Biochemist: The target is a HIT family protein from the Bacteroidota/Chlorobiota group: MKKEDCIFCNIESGAIILNNEMGFVIKDKYPQSKGHLLIIPNDHYENYFDLPEDIRNSLWDLADKAKLLCDSELSPPGYNININNGRSAGQIVMHAHIHLIPRYAK

The starting nanobody, numbered sequentially along its chain, is: QVQLVESGGGVVQPGRSLRLSCAASGFTIGTYHMGWYRQAPGKQRELVASIGVLGGETNYADSVKGRFTISRDNSKNTMYLQMNSLKPEDTAVYYCARLELNFRRGIPTPDYWGQGTQVTVSS

Co-folded model of the target and the binder:
């Protein structure tokens, strides 16, 4: 189900780097690091915990592929995976998404 | 339908320049690894240059490093190969290719090819 005023429901196809049946990957518009990616379900759910199991599993399959892409291009020594659930946790776009954040040596 | 169409080949003298273009259709060029390959008579097709999607990382064969530059213009859905200081050994058919990440190997490999454009460097 799509929501008309949600930016993640209305992503231009030219921004999509990877996708599968149930989700897609884009670059974060305000990246915390080089290669910061977002893994996003096609359907509008506000909270990660509201995702059906099949959609949830599909997003982790995409996250694995996104990590391989970052390895191939950037070879970061580490990653953060972050999910903000609710405004009090720093969620700004109220459509569930997984952050994949490459981290480089200090 | 995925299509890749090369252009810009021709006959040039040593030391001159050519710019090859690869017009893509059926997909968005900025979301895939892309590459230029070449095949000289009697030789196997070899990677010349490639370009990634995240940081614009480029890779070049040693034989062309410093002389060739790969780039793309996402607004035109087109990839380019600027070939400077051309040598007779650069004579080949040049192919653009879309590269896909091979999840078993983690290395981008070609999944679609253009038809090729001839580059001939001779006096």

Structural biologist: Every structure and binding outcome here is computed rather than measured.

Biochemist: Take the starting nanobody as the template, meaning the best design so far. Is G55S, in CDR2, a help, a hindrance or neither?

Structural biologist: A predicted hindrance, so G55 stays. Serine adds a small polar side chain and restricts the backbone more than glycine does. Neither design can be placed reliably on the target, though, so contacts cannot explain the decline.

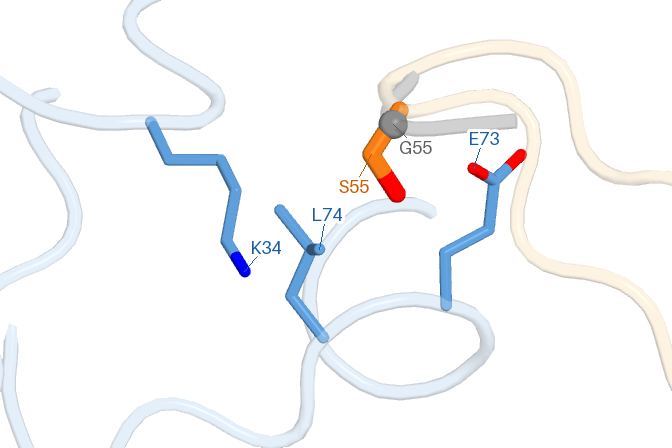
Binder edit G55S, with the old residue in gray, the new one in orange, and target residues K34, E73 and L74 in blue. The close-ups each come from a single predicted structure, whose polar contacts are dashed; the description keeps to bonds found in a majority of the models.

Biochemist: What is the expected effect of F103Y, in CDR3?

Structural biologist: Essentially none is expected, and the template keeps F103. Tyrosine preserves the aromatic ring and adds a hydroxyl. With the pose uncertain before and after, I cannot say what either ring touches.

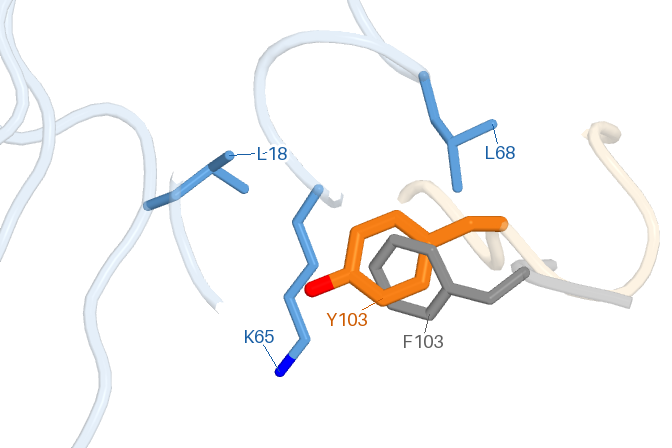
Binder edit F103Y, shown with target residues L18, K65 and L68.

Biochemist: Would L54Y, in CDR2, help or hurt the interaction?

Structural biologist: Hurt, according to the prediction, so it is dropped. A branched aliphatic side chain gives way to a larger ring with a polar tip. The shape may fit less well, but neither design has a dependable pose to check that against.

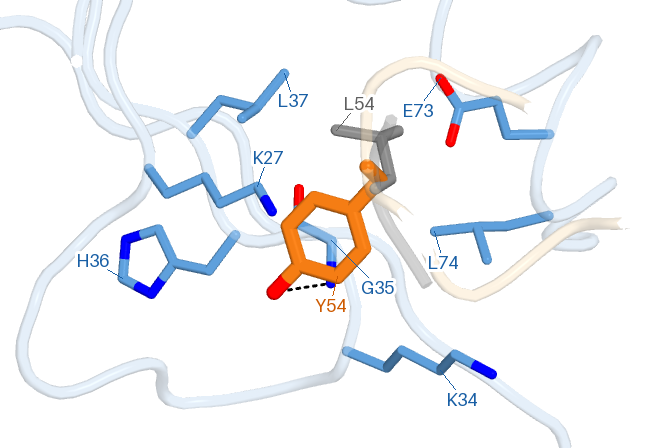
Binder edit L54Y, with target residues including K27, K34, L37, E73 and L74.

Biochemist: Does L54K, at the same position, weaken or strengthen the binder's grip?

Structural biologist: It weakens the predicted grip, and L54 remains. Lysine puts a positive charge where there was only hydrocarbon. Both replacements hint that leucine suits this position, although the binder's placement is still unresolved.

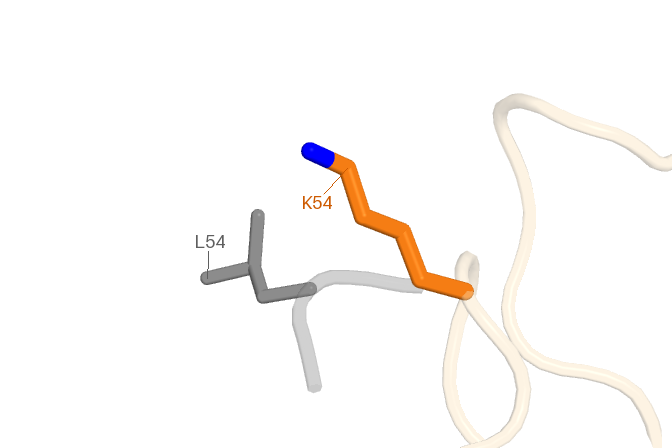
Binder edit L54K, with the old binder laid onto the new pose and no target residue near enough to draw.

Biochemist: Is the H33R design, edited in CDR1, a stronger or weaker binder than the template?

Structural biologist: Stronger, as modelled, and it becomes the template. With histidine the binder has no reliable placement. With arginine it has one, in which R33 forms a salt bridge with target E73. Arginine is longer than histidine and much more consistently charged, so it plausibly reaches that carboxylate and helps fix the binder's orientation.

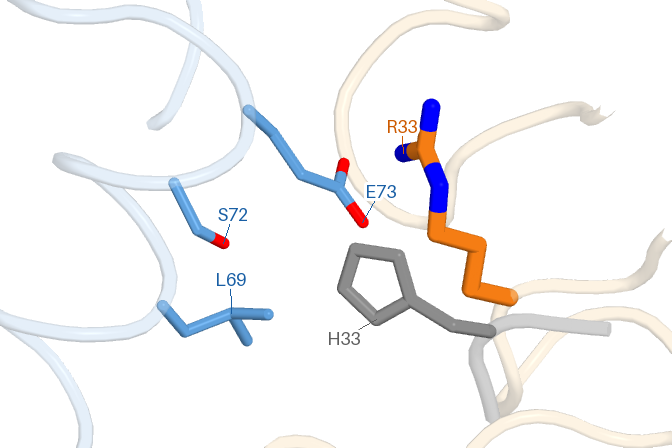
Binder edit H33R, shown with target residues L69, S72 and E73.

Biochemist: If we introduce L101D in CDR3, should we expect the binder to improve?

Structural biologist: No, expect a decline. Binder L101 rests against L68 and L69 on a target helix, whereas aspartate only grazes L69. A short, charged side chain is probably a poor partner for those leucines. Binder R33 gains a hydrogen bond to target S72, but that does not rescue the design, and L101 stays.

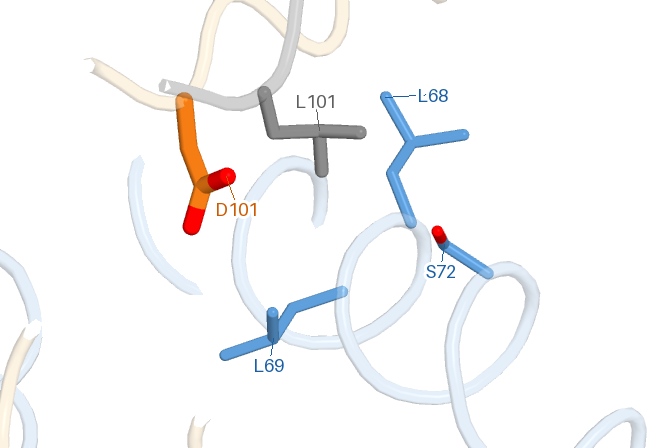
Binder edit L101D, shown with target residues L68, L69 and S72.

Biochemist: What is your verdict on L54D: a help, a hindrance or neither?

Structural biologist: A major hindrance in the prediction, so the template stands. Binder L54 nestles among target L69, C70, E73 and L74, with a backbone hydrogen bond to E73. With aspartate, the binder no longer has a trustworthy pose. The likely trouble is a negative charge entering a largely nonpolar patch, right beside the target's negative E73.

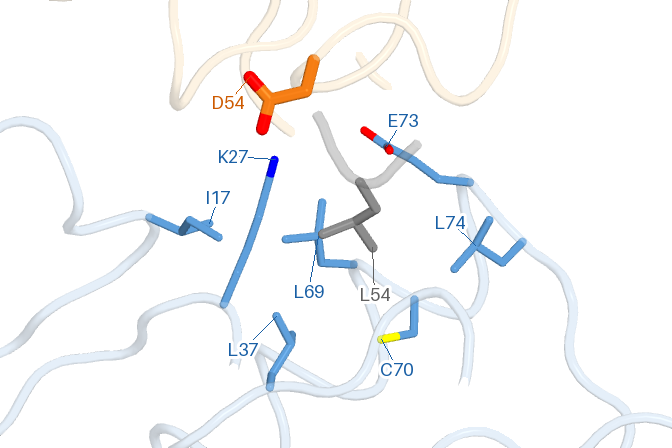
Binder edit L54D laid onto the earlier design's pose, with target residues including L37, L69, C70, E73 and L74.

Biochemist: What effect should G56D and E57Y, made together in CDR2, have on binding?

Structural biologist: They are expected to enhance it, and both join the template. Binder G56 has no consistent partner, while D56 forms a salt bridge with target K34. Binder E57 only brushes target E73, while Y57 lies against it, trading a possible charge repulsion for aromatic packing. Binder R33 also gains a hydrogen bond to target S72. Since the edits arrive together, neither can take the credit alone.

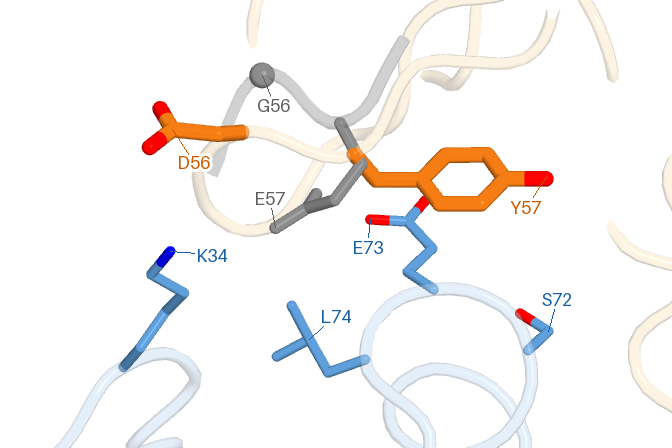
Binder edits G56D and E57Y, shown with target residues K34, S72, E73 and L74.

Biochemist: Would P108W, in CDR3, help or hurt?

Structural biologist: It is predicted to help, and it is carried forward. Binder P108 makes no lasting contact, but tryptophan leans on target S72 and E73 and hydrogen-bonds to S72. Its broad ring and NH donor seem well suited to this polar stretch of helix.

The surroundings adjust too. Binder V53 now packs against target E73, while binder R33 loses its packing there and its hydrogen bond to target S72, keeping its salt bridge. The bridge from binder D56 to target K34 disappears, so it looks dispensable here.

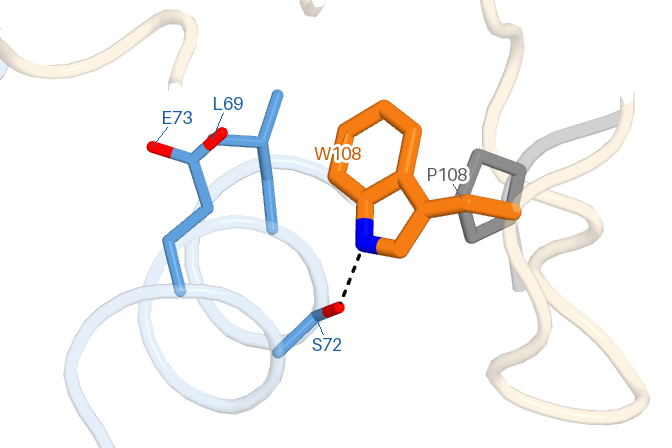
Binder edit P108W, shown with target residues L69, S72 and E73.

Biochemist: Does F103K weaken or strengthen the hold on the target?

Structural biologist: It greatly weakens the modelled hold and is discarded. Binder F103 lies against target L18, K65 and L68. Lysine instead forms salt bridges with target D61 and D64 and packs along D64 and K65, leaving both leucines. I infer that the new charge pairs cannot repay the lost hydrophobic contact.

Elsewhere, binder V53 loses its packing with target E73, and binder L54 with target L37. Binder L101 shifts from target L69 to L68, and binder R33 recovers its earlier contacts with target S72 and E73.

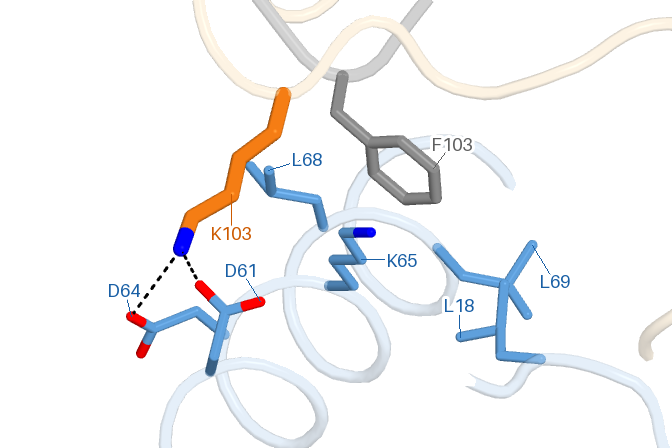
Binder edit F103K, with target residues including L18, D61, D64, K65 and L68.

Biochemist: Is the L54N design stronger or weaker than the template?

Structural biologist: Far weaker, by prediction, so leucine stays. Binder L54 now touches target L37 as well as L69, C70, E73 and L74, and asparagine leaves the binder without a credible pose. Asparagine is neutral and close to leucine in size, which suggests that avoiding charge is not enough. This spot seems to need a nonpolar side chain.

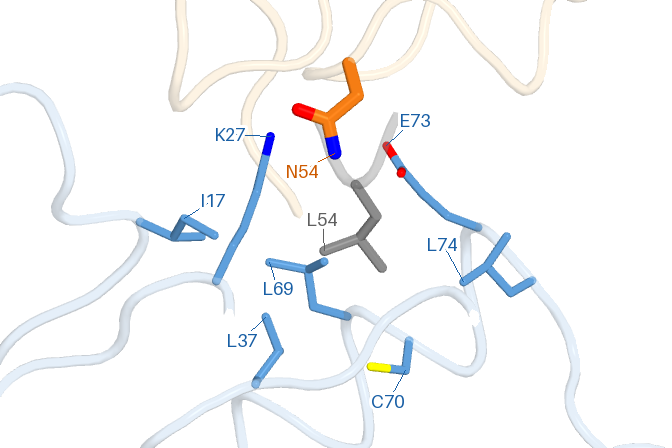
Binder edit L54N laid onto the earlier design's pose, with target residues including L37, L69, C70, E73 and L74.

Biochemist: If we combine R33Y in CDR1 with L101F in CDR3, should we expect an improvement?

Structural biologist: No, expect a steep decline, and neither edit is kept. In the template, binder R33 pairs with target E73, and binder L101 sits against target L69 and S72. With both replaced, the pose becomes unreliable. Tyrosine cannot make the salt bridge, and phenylalanine may crowd the helix, but this design cannot separate those effects.

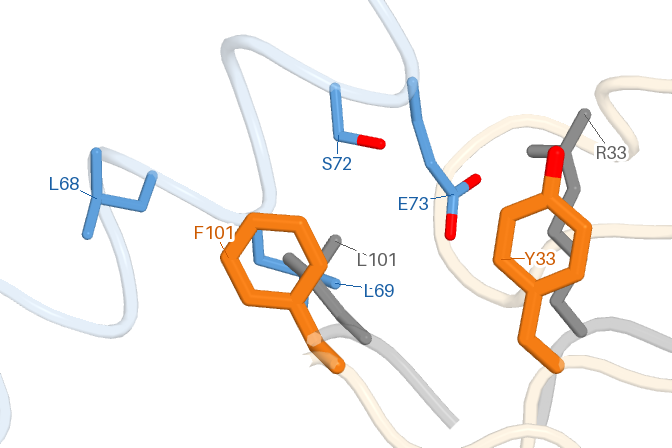
Binder edits R33Y and L101F, shown with target residues L68, L69, S72 and E73.

Biochemist: Is F103R a help, a hindrance or neither?

Structural biologist: A large predicted hindrance, so F103 remains. Of the ring's packing against target L18, K65 and L68, arginine retains only L68, and it brings its positive charge close to K65. Lost hydrophobic contact and repulsion probably both contribute. Packing also goes between binder L54 and target L37, and between binder W108 and target E73, while binder L101 moves from target L69 to L68.

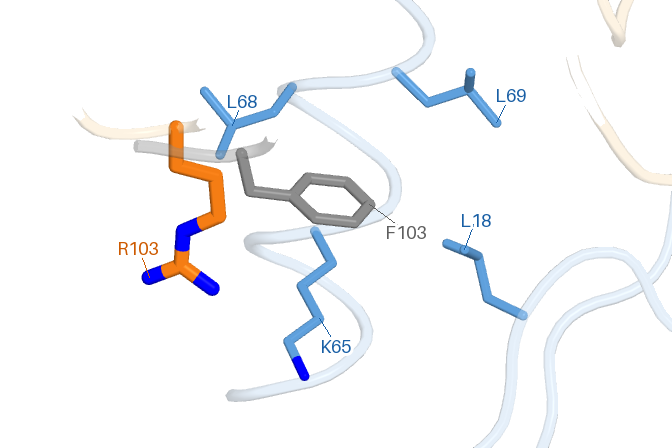
Binder edit F103R, shown with target residues L18, K65, L68 and L69.

Biochemist: What is the expected effect of N102R, next door in CDR3?

Structural biologist: No real effect is expected, and the template keeps N102. Neither asparagine nor arginine holds a contact with the target here. That may be why a charge so costly at binder position 103 is tolerated one residue away.

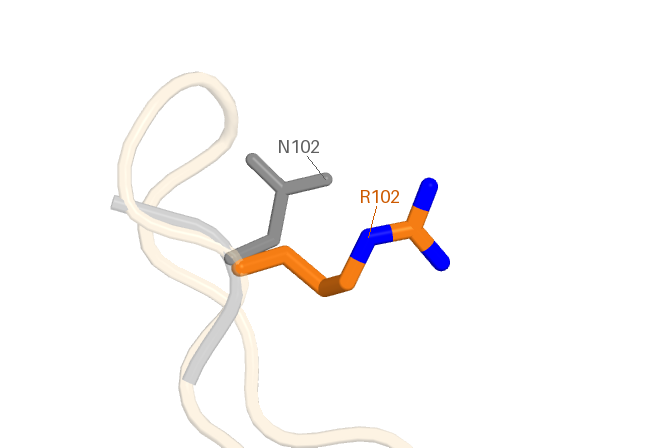
Binder edit N102R, with no target residue near enough to draw.

Biochemist: Would T31I, in CDR1, help or hurt the interaction?

Structural biologist: Neither, really, in the prediction, so T31 stays. Threonine lies along target A15, I16 and I17, while isoleucine meets target G14 and A15. The contact slides along the same segment, and the extra hydrophobicity brings no evident benefit.

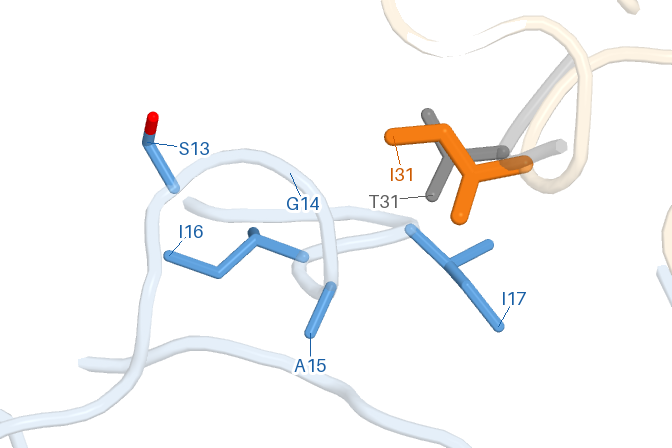
Binder edit T31I, shown with target residues S13, G14, A15, I16 and I17.

Biochemist: Does Y57F, in CDR2, loosen or tighten the grip?

Structural biologist: Neither, the computed grip is essentially unchanged, and Y57 is retained. In the current template, tyrosine rests on target K34 and L74, whereas phenylalanine rests on target E73 and L74. Either ring covers that leucine, so the hydroxyl appears to matter little.

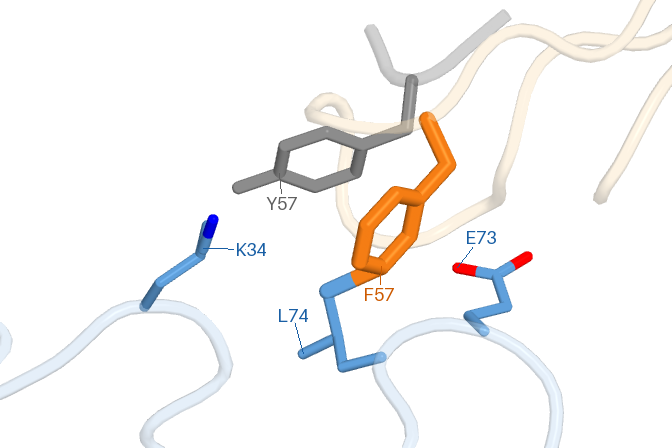
Binder edit Y57F, shown with target residues K34, E73 and L74.

Biochemist: Is the L101G design a stronger or weaker binder than the template?

Structural biologist: Weaker, as modelled, so it is set aside. Binder L101 covers target L69 and S72, and glycine has no side chain to do so. Binder W108 also loses its hydrogen bond to target S72, and both it and binder V53 stop packing against target E73, although binder R33 picks up contacts with both target residues. Taken with L101D, this suggests that the leucine's nonpolar bulk is useful in itself.

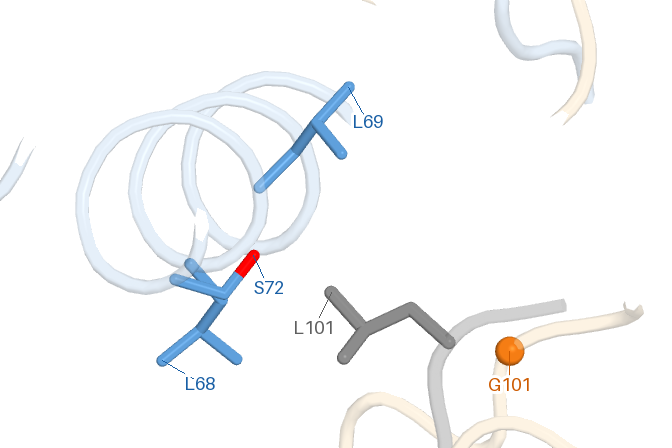
Binder edit L101G, shown with target residues L68, L69 and S72.

Biochemist: If we introduce G106P in CDR3, should we expect the binder to improve?

Structural biologist: Yes, improvement is expected, and this becomes the template. Binder G106 has no regular contact, and proline only skims target L68, which hardly explains the gain. Proline may stiffen the loop in a useful shape, but that is conjecture.

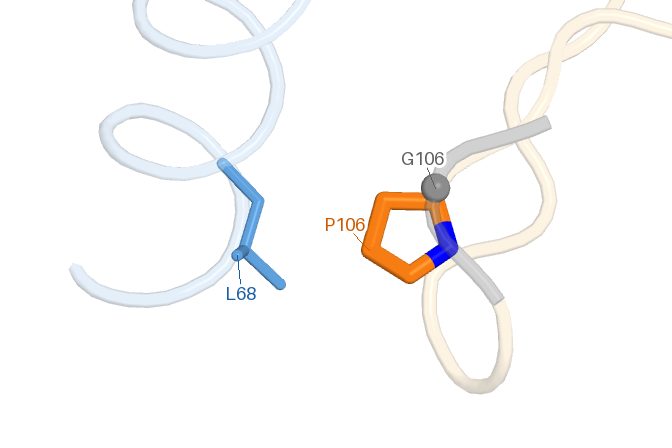
Binder edit G106P, shown with target residue L68.

Biochemist: With P106 in the binder, what is your verdict on F103K: a help, a hindrance or neither?

Structural biologist: A predicted hindrance, so F103 is kept. Where phenylalanine presses against target L18, K65 and L68, lysine makes only glancing contact with the last two. Binder G30 loses its backbone hydrogen bond to target K27, and binder V53 and L54 lose packing with target E73 and L37, respectively. Binder R33 and Y57 gain packing against target E73, and R33 a hydrogen bond to target S72. The drop is smaller than on the earlier template, but again points to the value of the ring's hydrophobic contact.

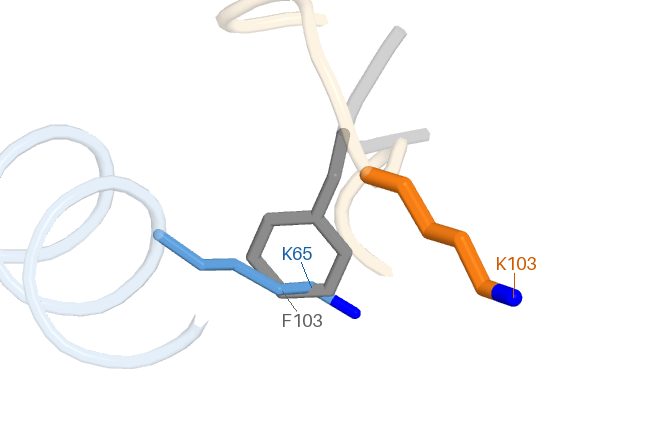
Binder edit F103K, with the old binder laid onto the new pose and target residue K65 drawn.

Biochemist: Which design comes out best overall?

Structural biologist: The one carrying H33R, G56D, E57Y, G106P and P108W: QVQLVESGGGVVQPGRSLRLSCAASGFTIGTYRMGWYRQAPGKQRELVASIGVLGDYTNYADSVKGRFTISRDNSKNTMYLQMNSLKPEDTAVYYCARLELNFRRPIWTPDYWGQGTQVTVSS

It is predicted to bind far better than the starting nanobody, with moderate confidence in the modelled interface.

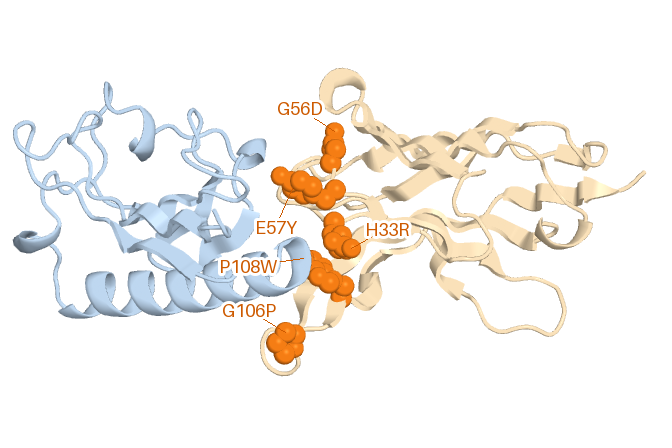
The whole final complex, with the target in pale blue, the binder in pale orange, and side chains that differ from the start as orange spheres.

Biochemist: So what does this target want from a binder?

Structural biologist: The predictions favor hydrophobic packing along the target helix from K65 to L74, supported by a few well-placed polar contacts. On the binder, that means leucine at 54 for the patch around target L37, L69, C70 and L74, leucine at 101 against target L69, and an aromatic ring at 103 across target L18, K65 and L68. They also favor arginine at binder position 33 to pair with target E73, and tryptophan at 108 to cover the helix and hydrogen-bond to target S72.

Around that core, binder G30 and V53 make backbone hydrogen bonds to target K27, and V53 also packs against target I17, L69 and E73, though neither position is varied. Proline is favored at binder position 106, for uncertain reasons. The binder has some freedom elsewhere: tyrosine or phenylalanine at 57, threonine or isoleucine at 31, and asparagine or arginine at 102.

The predictions argue against polar, charged or bulkier replacements for binder L54, against aspartate or glycine at 101, and against making 33 and 101 aromatic together. They also disfavor a positive charge at 103, even when it offers new salt bridges.